# A minibinder against a bacterial SIS domain-containing protein

The target, a bacterial SIS domain-containing protein, had the sequence: MGNGGSAATASHMANDFNKLTIVPGQPRFKAIALTDNVPLMTAWGNDTAYENIFVEQLLNFLEPGDVVIGISTSGNSPNVLKALQVAREHGAVTVGFTGRDGGQLKHLVDHCILVPSDHIGQQEDMHMVLDHVIATTLRHLIEQVDRTS

The starting binder, of 84 residues, had the sequence: SEYPEEPSLFEKFLEDLMKARGLKDVEEVIRKAFRRYRVGNKDIFVLPHPDDPEKVVVLILDEEGAVQVKEIPEEDVDEVEKLV

The two are predicted to dock like this:
């Protein structure tokens, strides 16, 4: 989940986690981006508040042990912070992708990956680079888990 | 090269992702899959390049989770500790 360019990153990460990490004979990721259901986002934003557009979706799907990823270049996006707080309260593993000094998000999540830059474009570019690196790394690791030769 | 005795933040992150998909006994696989170094308070990982087999990705993380990502030719891997 994320706003603006980070929303696009979240959608791309869901694609990469679902497809690029496929190893025959191994479990697949079941990643969803909370930025992909535009009607549901606008419904929660219109009917309640913009800060609720992600957390309300989590309440339909969230299970203990799920991984919830929030992407916020400032680390202070209220809708991302609210969703990650609720995710933690429900026993999920929380992950943050941030920029600058990590904002409030750095102190909230179990895992924070911080791009130490003040330039939003550099932060967004590095988040996409990290997506591809992580997906490639996960595929290689999953191949090792069930390696028979 | 040396293995850190304790899992880094990055290794714990990978472990949690793999376990979320029902993969078991992943700690040893993660620890042995890639070259790792510790220089001061920073961890360095040499990871596969997504697109170019003649390059590697060098991931540099500090204790706060601050990340730097570099690409180097595979032939330069022995000099990776100099990047910090």

The site was a largely hydrophobic surface formed by the target's helix around Leu130–Val145, the neighbouring strands and a loop around Pro27. The binder's first helix lay across it, flanked by a second helix and a sheet whose fourth strand made backbone hydrogen bonds with the target's Leu114. All structures and outcomes here were computed, and no affinity was measured. Each mutant was made from the running best and compared with it, and mutated positions always belong to the binder.

## The loop between the helices

With leucine 23 to tyrosine, valine 57 to serine and valine 69 to histidine, predicted affinity rose, and this mutant became the running best. Tyr23 kept the leucine's contacts with the target's Pro27 and Ile142, reached Val145 and hydrogen-bonded to the Pro27 backbone. Ser57 stayed against the target's Val133, while His69 kept Met126 and exchanged Leu130 for Val129. The binder's Ala33 also gained a backbone hydrogen bond to the target's His140. A ring with a polar tip plausibly suited the edge of the site, although no mutation was tested alone.

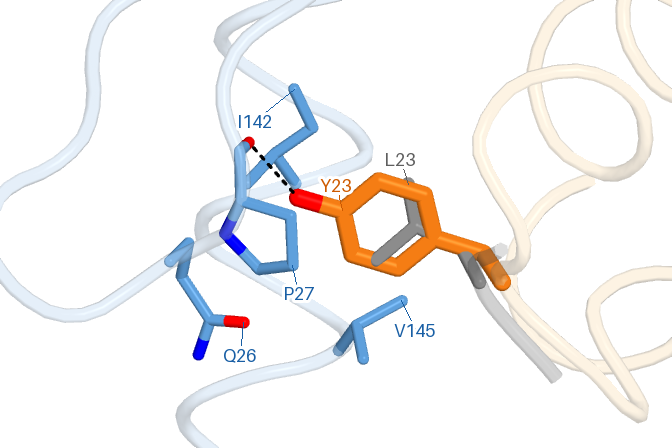
Leucine 23 to tyrosine beside the target's Gln26, Pro27, Ile142 and Val145, with the old side chain gray, the new one orange and target residues blue. Here and below, any dashes link polar atoms that lie close in one sampled model; the description keeps to bonds found in a majority of the models.

The mutant combining tyrosine 23 to histidine, alanine 66 to serine and glutamine 68 to serine ranked lower. His23 lost the hydrogen bond and only grazed the target residues that tyrosine had covered. Contacts at 66 and 68 were unchanged, which suggested that the smaller, more polar ring was the liability.

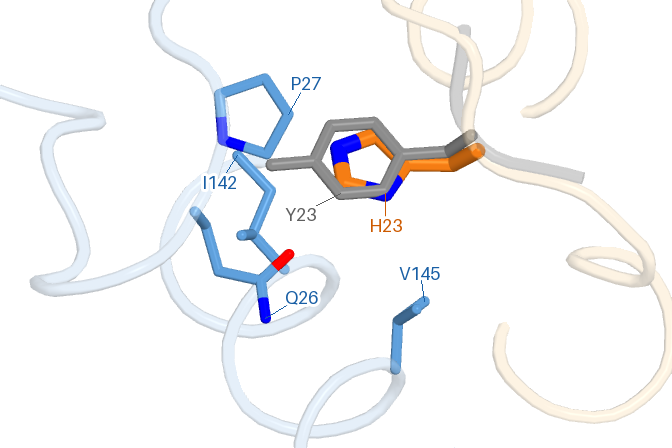
Tyrosine 23 to histidine, with the target's Gln26, Pro27, Ile142 and Val145.

Tyrosine 23 to leucine, glutamate 28 to lysine and lysine 32 to arginine were together predicted to be strongly deleterious. Leu23 retained only the target's Val145, and the binder's Arg21 and Ala33 lost their hydrogen bonds. Positions 28 and 32 hardly met the target, so any effect of theirs, perhaps through the added positive charge, was not evident from their contacts.

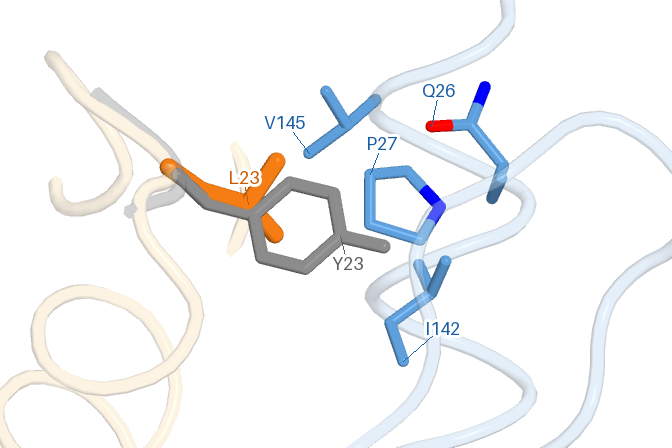
Tyrosine 23 to leucine, with the target's Gln26, Pro27, Ile142 and Val145.

## The sheet and the flanking helices

A mutant carrying lysine 12 to arginine, leucine 47 to phenylalanine and glutamine 68 to threonine was much less likely to bind, by the model. Positions 12 and 68 remained marginal, and Phe47 met the target's Val133 as leucine had. However, the binder's Pro48 and Ala33 lost contacts with the target's His140, and Pro50 left His132. The bulkier ring may have displaced the adjoining loop.

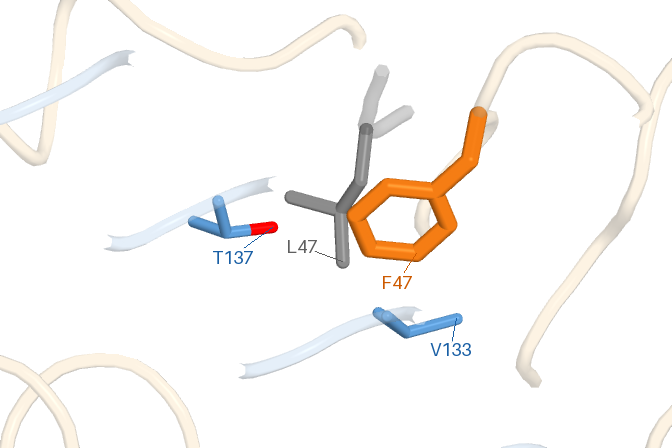
Leucine 47 to phenylalanine near the target's Val133 and Thr137.

Predicted affinity fell sharply with tyrosine 23 to isoleucine, isoleucine 30 to tryptophan and valine 67 to histidine. The binder's Val67 had nestled among the target's Ile113, Val115, Met126 and Leu130. Histidine kept the backbone pairing with Leu114 but, of those four, only Ile113, suggesting a poor fit for a polar ring. Ile23 also lost the target's Pro27, whereas Trp30 added Thr137.

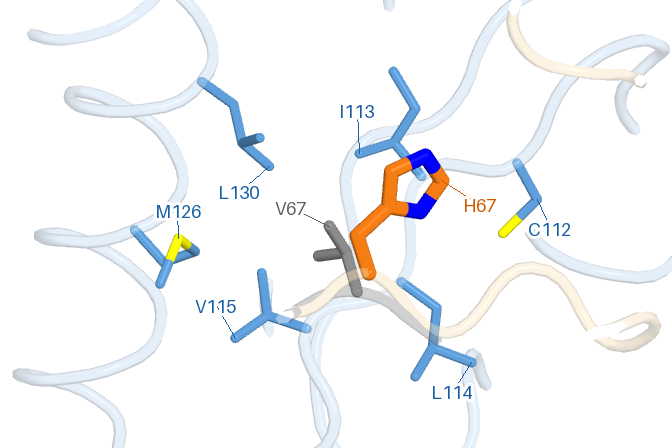
Valine 67 to histidine beside the target's Ile113, Leu114, Val115, Met126 and Leu130.

Leucine 9 to glutamate, phenylalanine 10 to methionine and alanine 33 to valine ranked far lower as a set. Glu9 gained a hydrogen bond to the target's His111, and position 10 remained peripheral. Val33 touched the target's Leu141 and Gln144 but lost the backbone bond to His140, while the binder's Leu14 left Leu141. The branched side chain may have crowded the helices where they met.

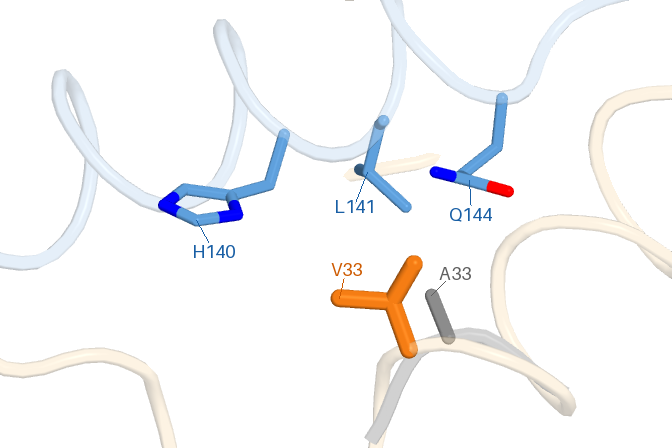
Alanine 33 to valine, with the target's His140, Leu141 and Gln144.

The combination of arginine 21 to tyrosine, leucine 47 to alanine and glutamate 64 to phenylalanine was predicted to be severely damaging. Arg21 had lain along the target's Pro27–Phe29 and bonded to the Arg28 backbone, Leu47 had covered Val133, and Glu64 had formed a salt bridge with Lys106. The mutant could not be placed reliably, leaving the cause unresolved.

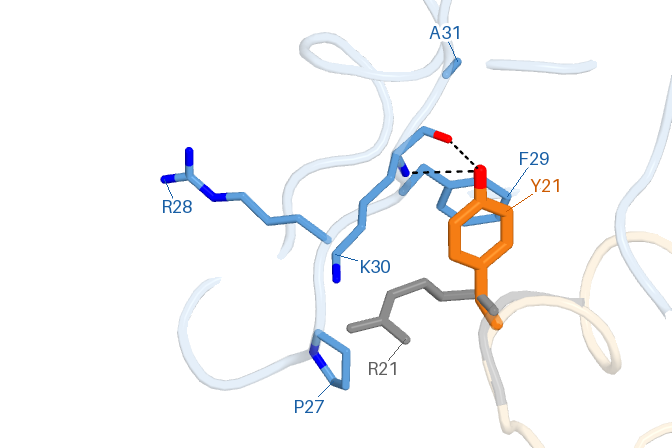
Arginine 21 to tyrosine beside the target's Pro27, Arg28, Phe29 and Lys30.

## The first helix and the surrounding loops

Tyrosine 23 to leucine, phenylalanine 34 to isoleucine and histidine 69 to valine were jointly predicted to be neutral, and were not retained. Leu23 kept only the target's Ile142, and the Ala33 hydrogen bond disappeared. Ile34 exchanged the target's Thr137 for Leu141, however, and Val69 regained Leu130, perhaps in compensation. Leucine at 23 was therefore unlikely to explain, by itself, the large loss in the earlier mutant that carried it.

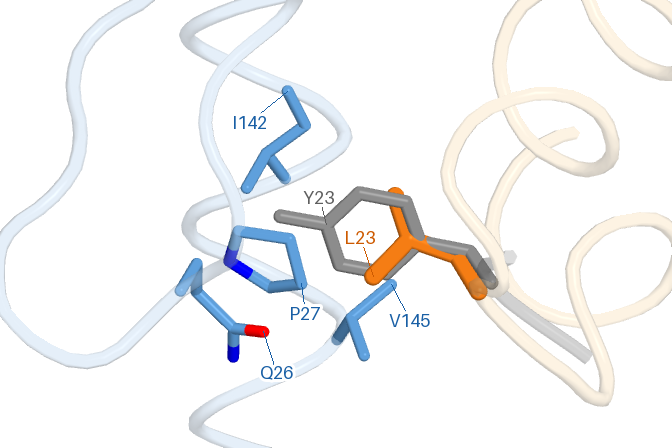
Tyrosine 23 to leucine near the target's Gln26, Pro27, Ile142 and Val145.

For methionine 18 to tryptophan, arginine 21 to leucine and alanine 66 to glycine, predicted affinity dropped steeply. Trp18 traded the target's Leu138 for Val145, and the binder's Leu14 lost Thr137 and Leu141, as though the large ring had shifted the helix. Leu21 still lay along the target's loop, but neither it nor Tyr23 hydrogen-bonded there. Gly66 loosened the contact with the target's Pro116.

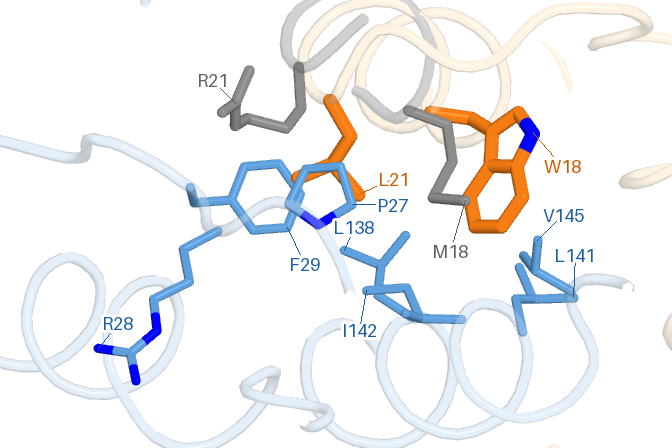
Arginine 21 to leucine and methionine 18 to tryptophan, with the target's Pro27–Phe29, Leu138, Leu141, Ile142 and Val145.

Leucine 9 to isoleucine, phenylalanine 13 to valine and histidine 49 to phenylalanine were predicted to be tolerated, leaving the running best in place. Val13 kept the target's Val95 and His111 but no longer reached Ile113 or Ile134, and positions 9 and 49 contributed little. New contacts from the binder's Phe10, Lys12 and Leu14 may have offset both the smaller side chain and contacts lost by Leu47 and Pro50.

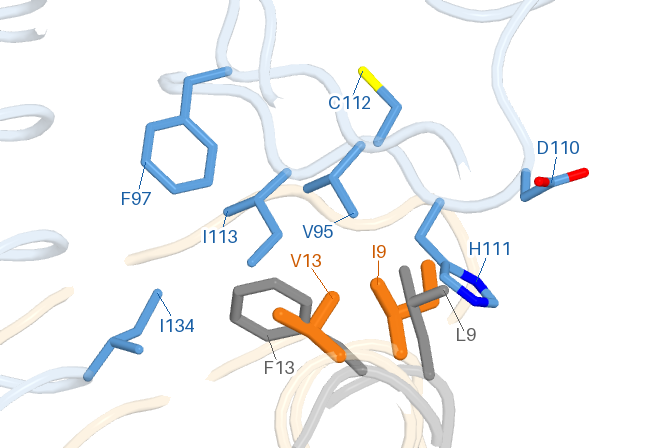
Phenylalanine 13 to valine and leucine 9 to isoleucine, with the target's Val95, Phe97, His111, Ile113 and Ile134.

With alanine 33 to leucine, leucine 59 to aspartate and glutamate 64 to aspartate, the binder was far less likely to bind, by the model, and no dependable complex emerged. Leu59 had covered the target's Leu130 and Val133, where burying a carboxylate would probably be costly. Leu33 again enlarged a residue close to the target's His140, and Asp64 shortened the acid that had reached Lys106.

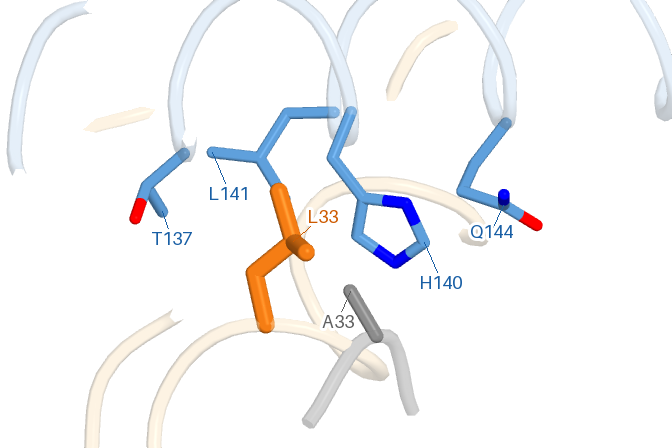
Alanine 33 to leucine, laid onto the earlier design's pose, with the target's Thr137, His140, Leu141 and Gln144.

Arginine 21 to lysine, proline 50 to serine and leucine 59 to methionine gave a mutant that ranked lower. Lys21 bonded to the backbones of the target's Pro27 and Arg28, but Tyr23 lost its hold on Pro27, possibly through competition. Ser50 gave up the target's His132 and Val133, whereas Met59 preserved the leucine's contacts.

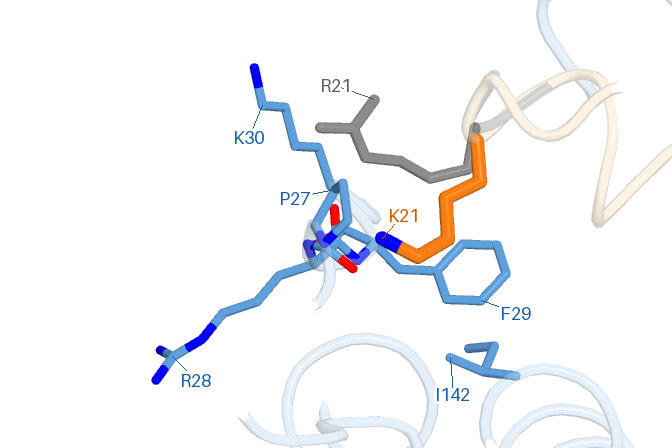
Arginine 21 to lysine beside the target's Pro27–Lys30 and Ile142.

Predicted affinity was essentially unchanged by arginine 21 to glutamine, tyrosine 23 to phenylalanine and glutamate 64 to tyrosine, which were not carried forward. Gln21 bonded to the backbone of the target's Lys30 and removed the like-charge pairing with it. Phe23 covered the target's Pro27, Ile142 and Val145 without a hydrogen bond, and Tyr64 gave up the salt bridge. Neither that bond nor the bridge appeared indispensable, although relief of repulsion might have masked their loss.

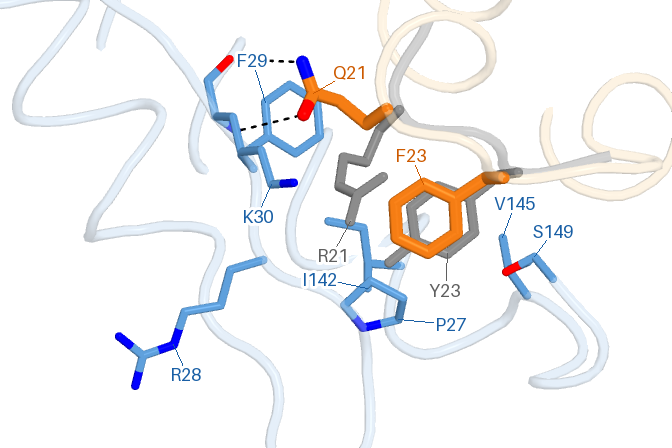
Tyrosine 23 to phenylalanine and arginine 21 to glutamine, with the target's Pro27–Lys30, Ile142 and Val145.

## The second helix and the hydrophobic centre

Valine 29 to threonine, phenylalanine 34 to aspartate and leucine 47 to tyrosine were predicted to be highly deleterious, with no trustworthy binding arrangement. The original residues had rested against the target's helix, at Gln144 and Val145, Thr137, and Val133, respectively. Making all three more polar plausibly spoiled that hydrophobic face or the binder's own fold.

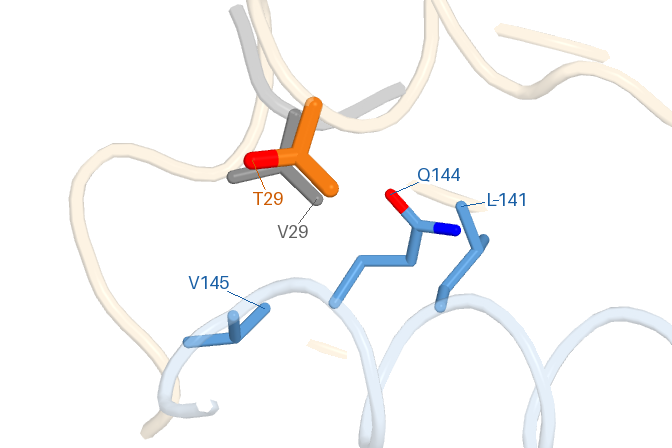
Valine 29 to threonine near the target's Leu141, Gln144 and Val145.

Valine 29 to isoleucine, phenylalanine 34 to isoleucine and alanine 66 to threonine were predicted to be beneficial, and this mutant became the running best. Ile29 exchanged the target's Gln144 for Leu141 while keeping Val145, and Ile34 moved from Thr137 to Leu141. Thr66, a residue well suited to strands, stayed against the target's Pro116. Closer aliphatic packing around Leu141 was a plausible explanation, though Ile34 had also appeared in a neutral mutant and could not take sole credit.

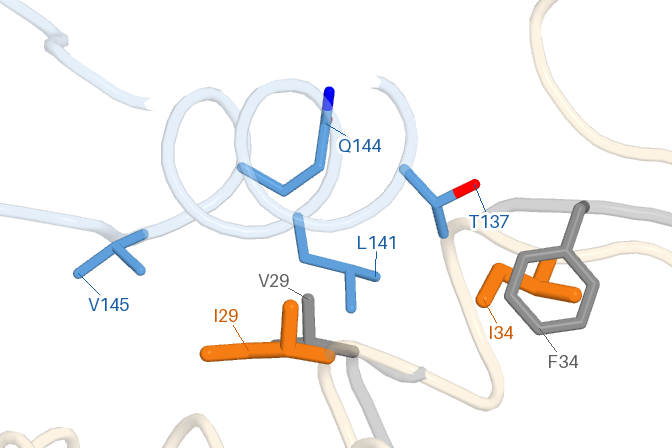
Valine 29 to isoleucine and phenylalanine 34 to isoleucine, with the target's Thr137, Leu141, Gln144 and Val145.

The mutant with phenylalanine 13 to tyrosine, proline 50 to glycine and valine 67 to alanine ranked far lower, and its position on the target was uncertain. Phe13 had sat among the target's Val95, Phe97, His111, Ile113 and Ile134, where a hydroxyl might have lacked a partner. Gly50 and Ala67 also removed hydrophobic surface that had faced the target's Val133 and Leu130, respectively.

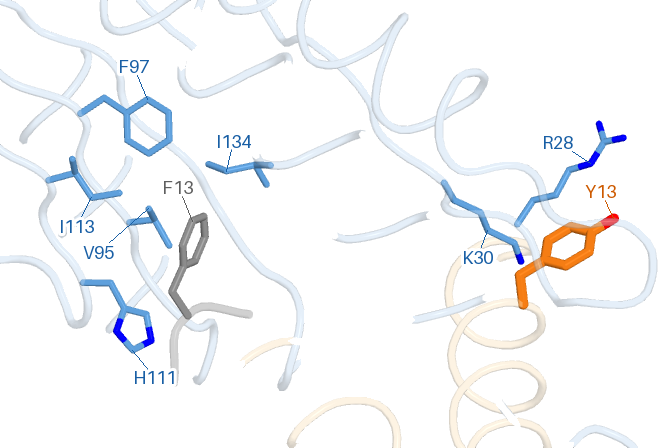
Phenylalanine 13 to tyrosine, laid onto the earlier design's pose, with the target's Val95, Phe97, His111, Ile113 and Ile134.

## The interface as a whole

The best design overall carried Tyr23, Ile29, Ile34, Ser57, Thr66 and His69. It ranked far higher than the start and had a confidently predicted interface.

Its sequence was: SEYPEEPSLFEKFLEDLMKARGYKDVEEIIRKAIRRYRVGNKDIFVLPHPDDPEKVSVLILDEEGTVQHKEIPEEDVDEVEKLV

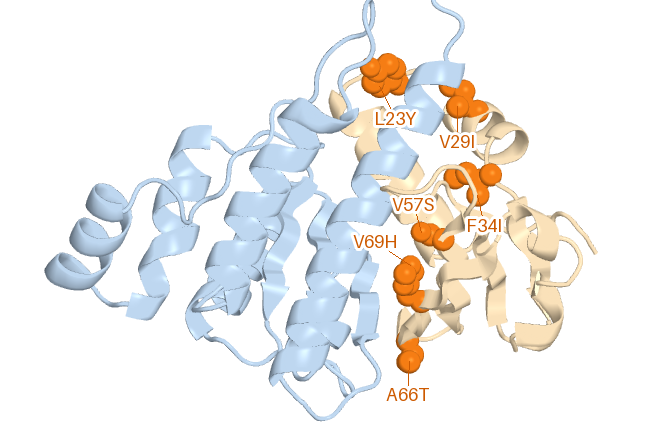
The final complex, with the target pale blue, the binder pale orange and side chains that differ from the start as orange spheres.

The predictions favored a continuous hydrophobic face, although the grouped mutations left each positional preference an inference. Phe13, Leu14, Leu17 and Met18 of the binder covered the centre, and aliphatic residues at 29, 30 and 34 surrounded the target's Leu141. In the sheet, Leu47 and Leu59 covered the target's Val133, helped by Pro50 in a loop, while Val67 filled the hollow beside the backbone pairing with Leu114. At the edge, the predictions favored tyrosine or phenylalanine at 23, arginine or glutamine at 21 to bond with the target's loop backbone, and a small alanine at 33.

The features to avoid were those found only in mutants predicted to bind less well: aspartate at 34 or 59, bulky rings at 18, 30 or 47, larger residues at 33, tyrosine at 13, and replacement of Pro50 or Val67.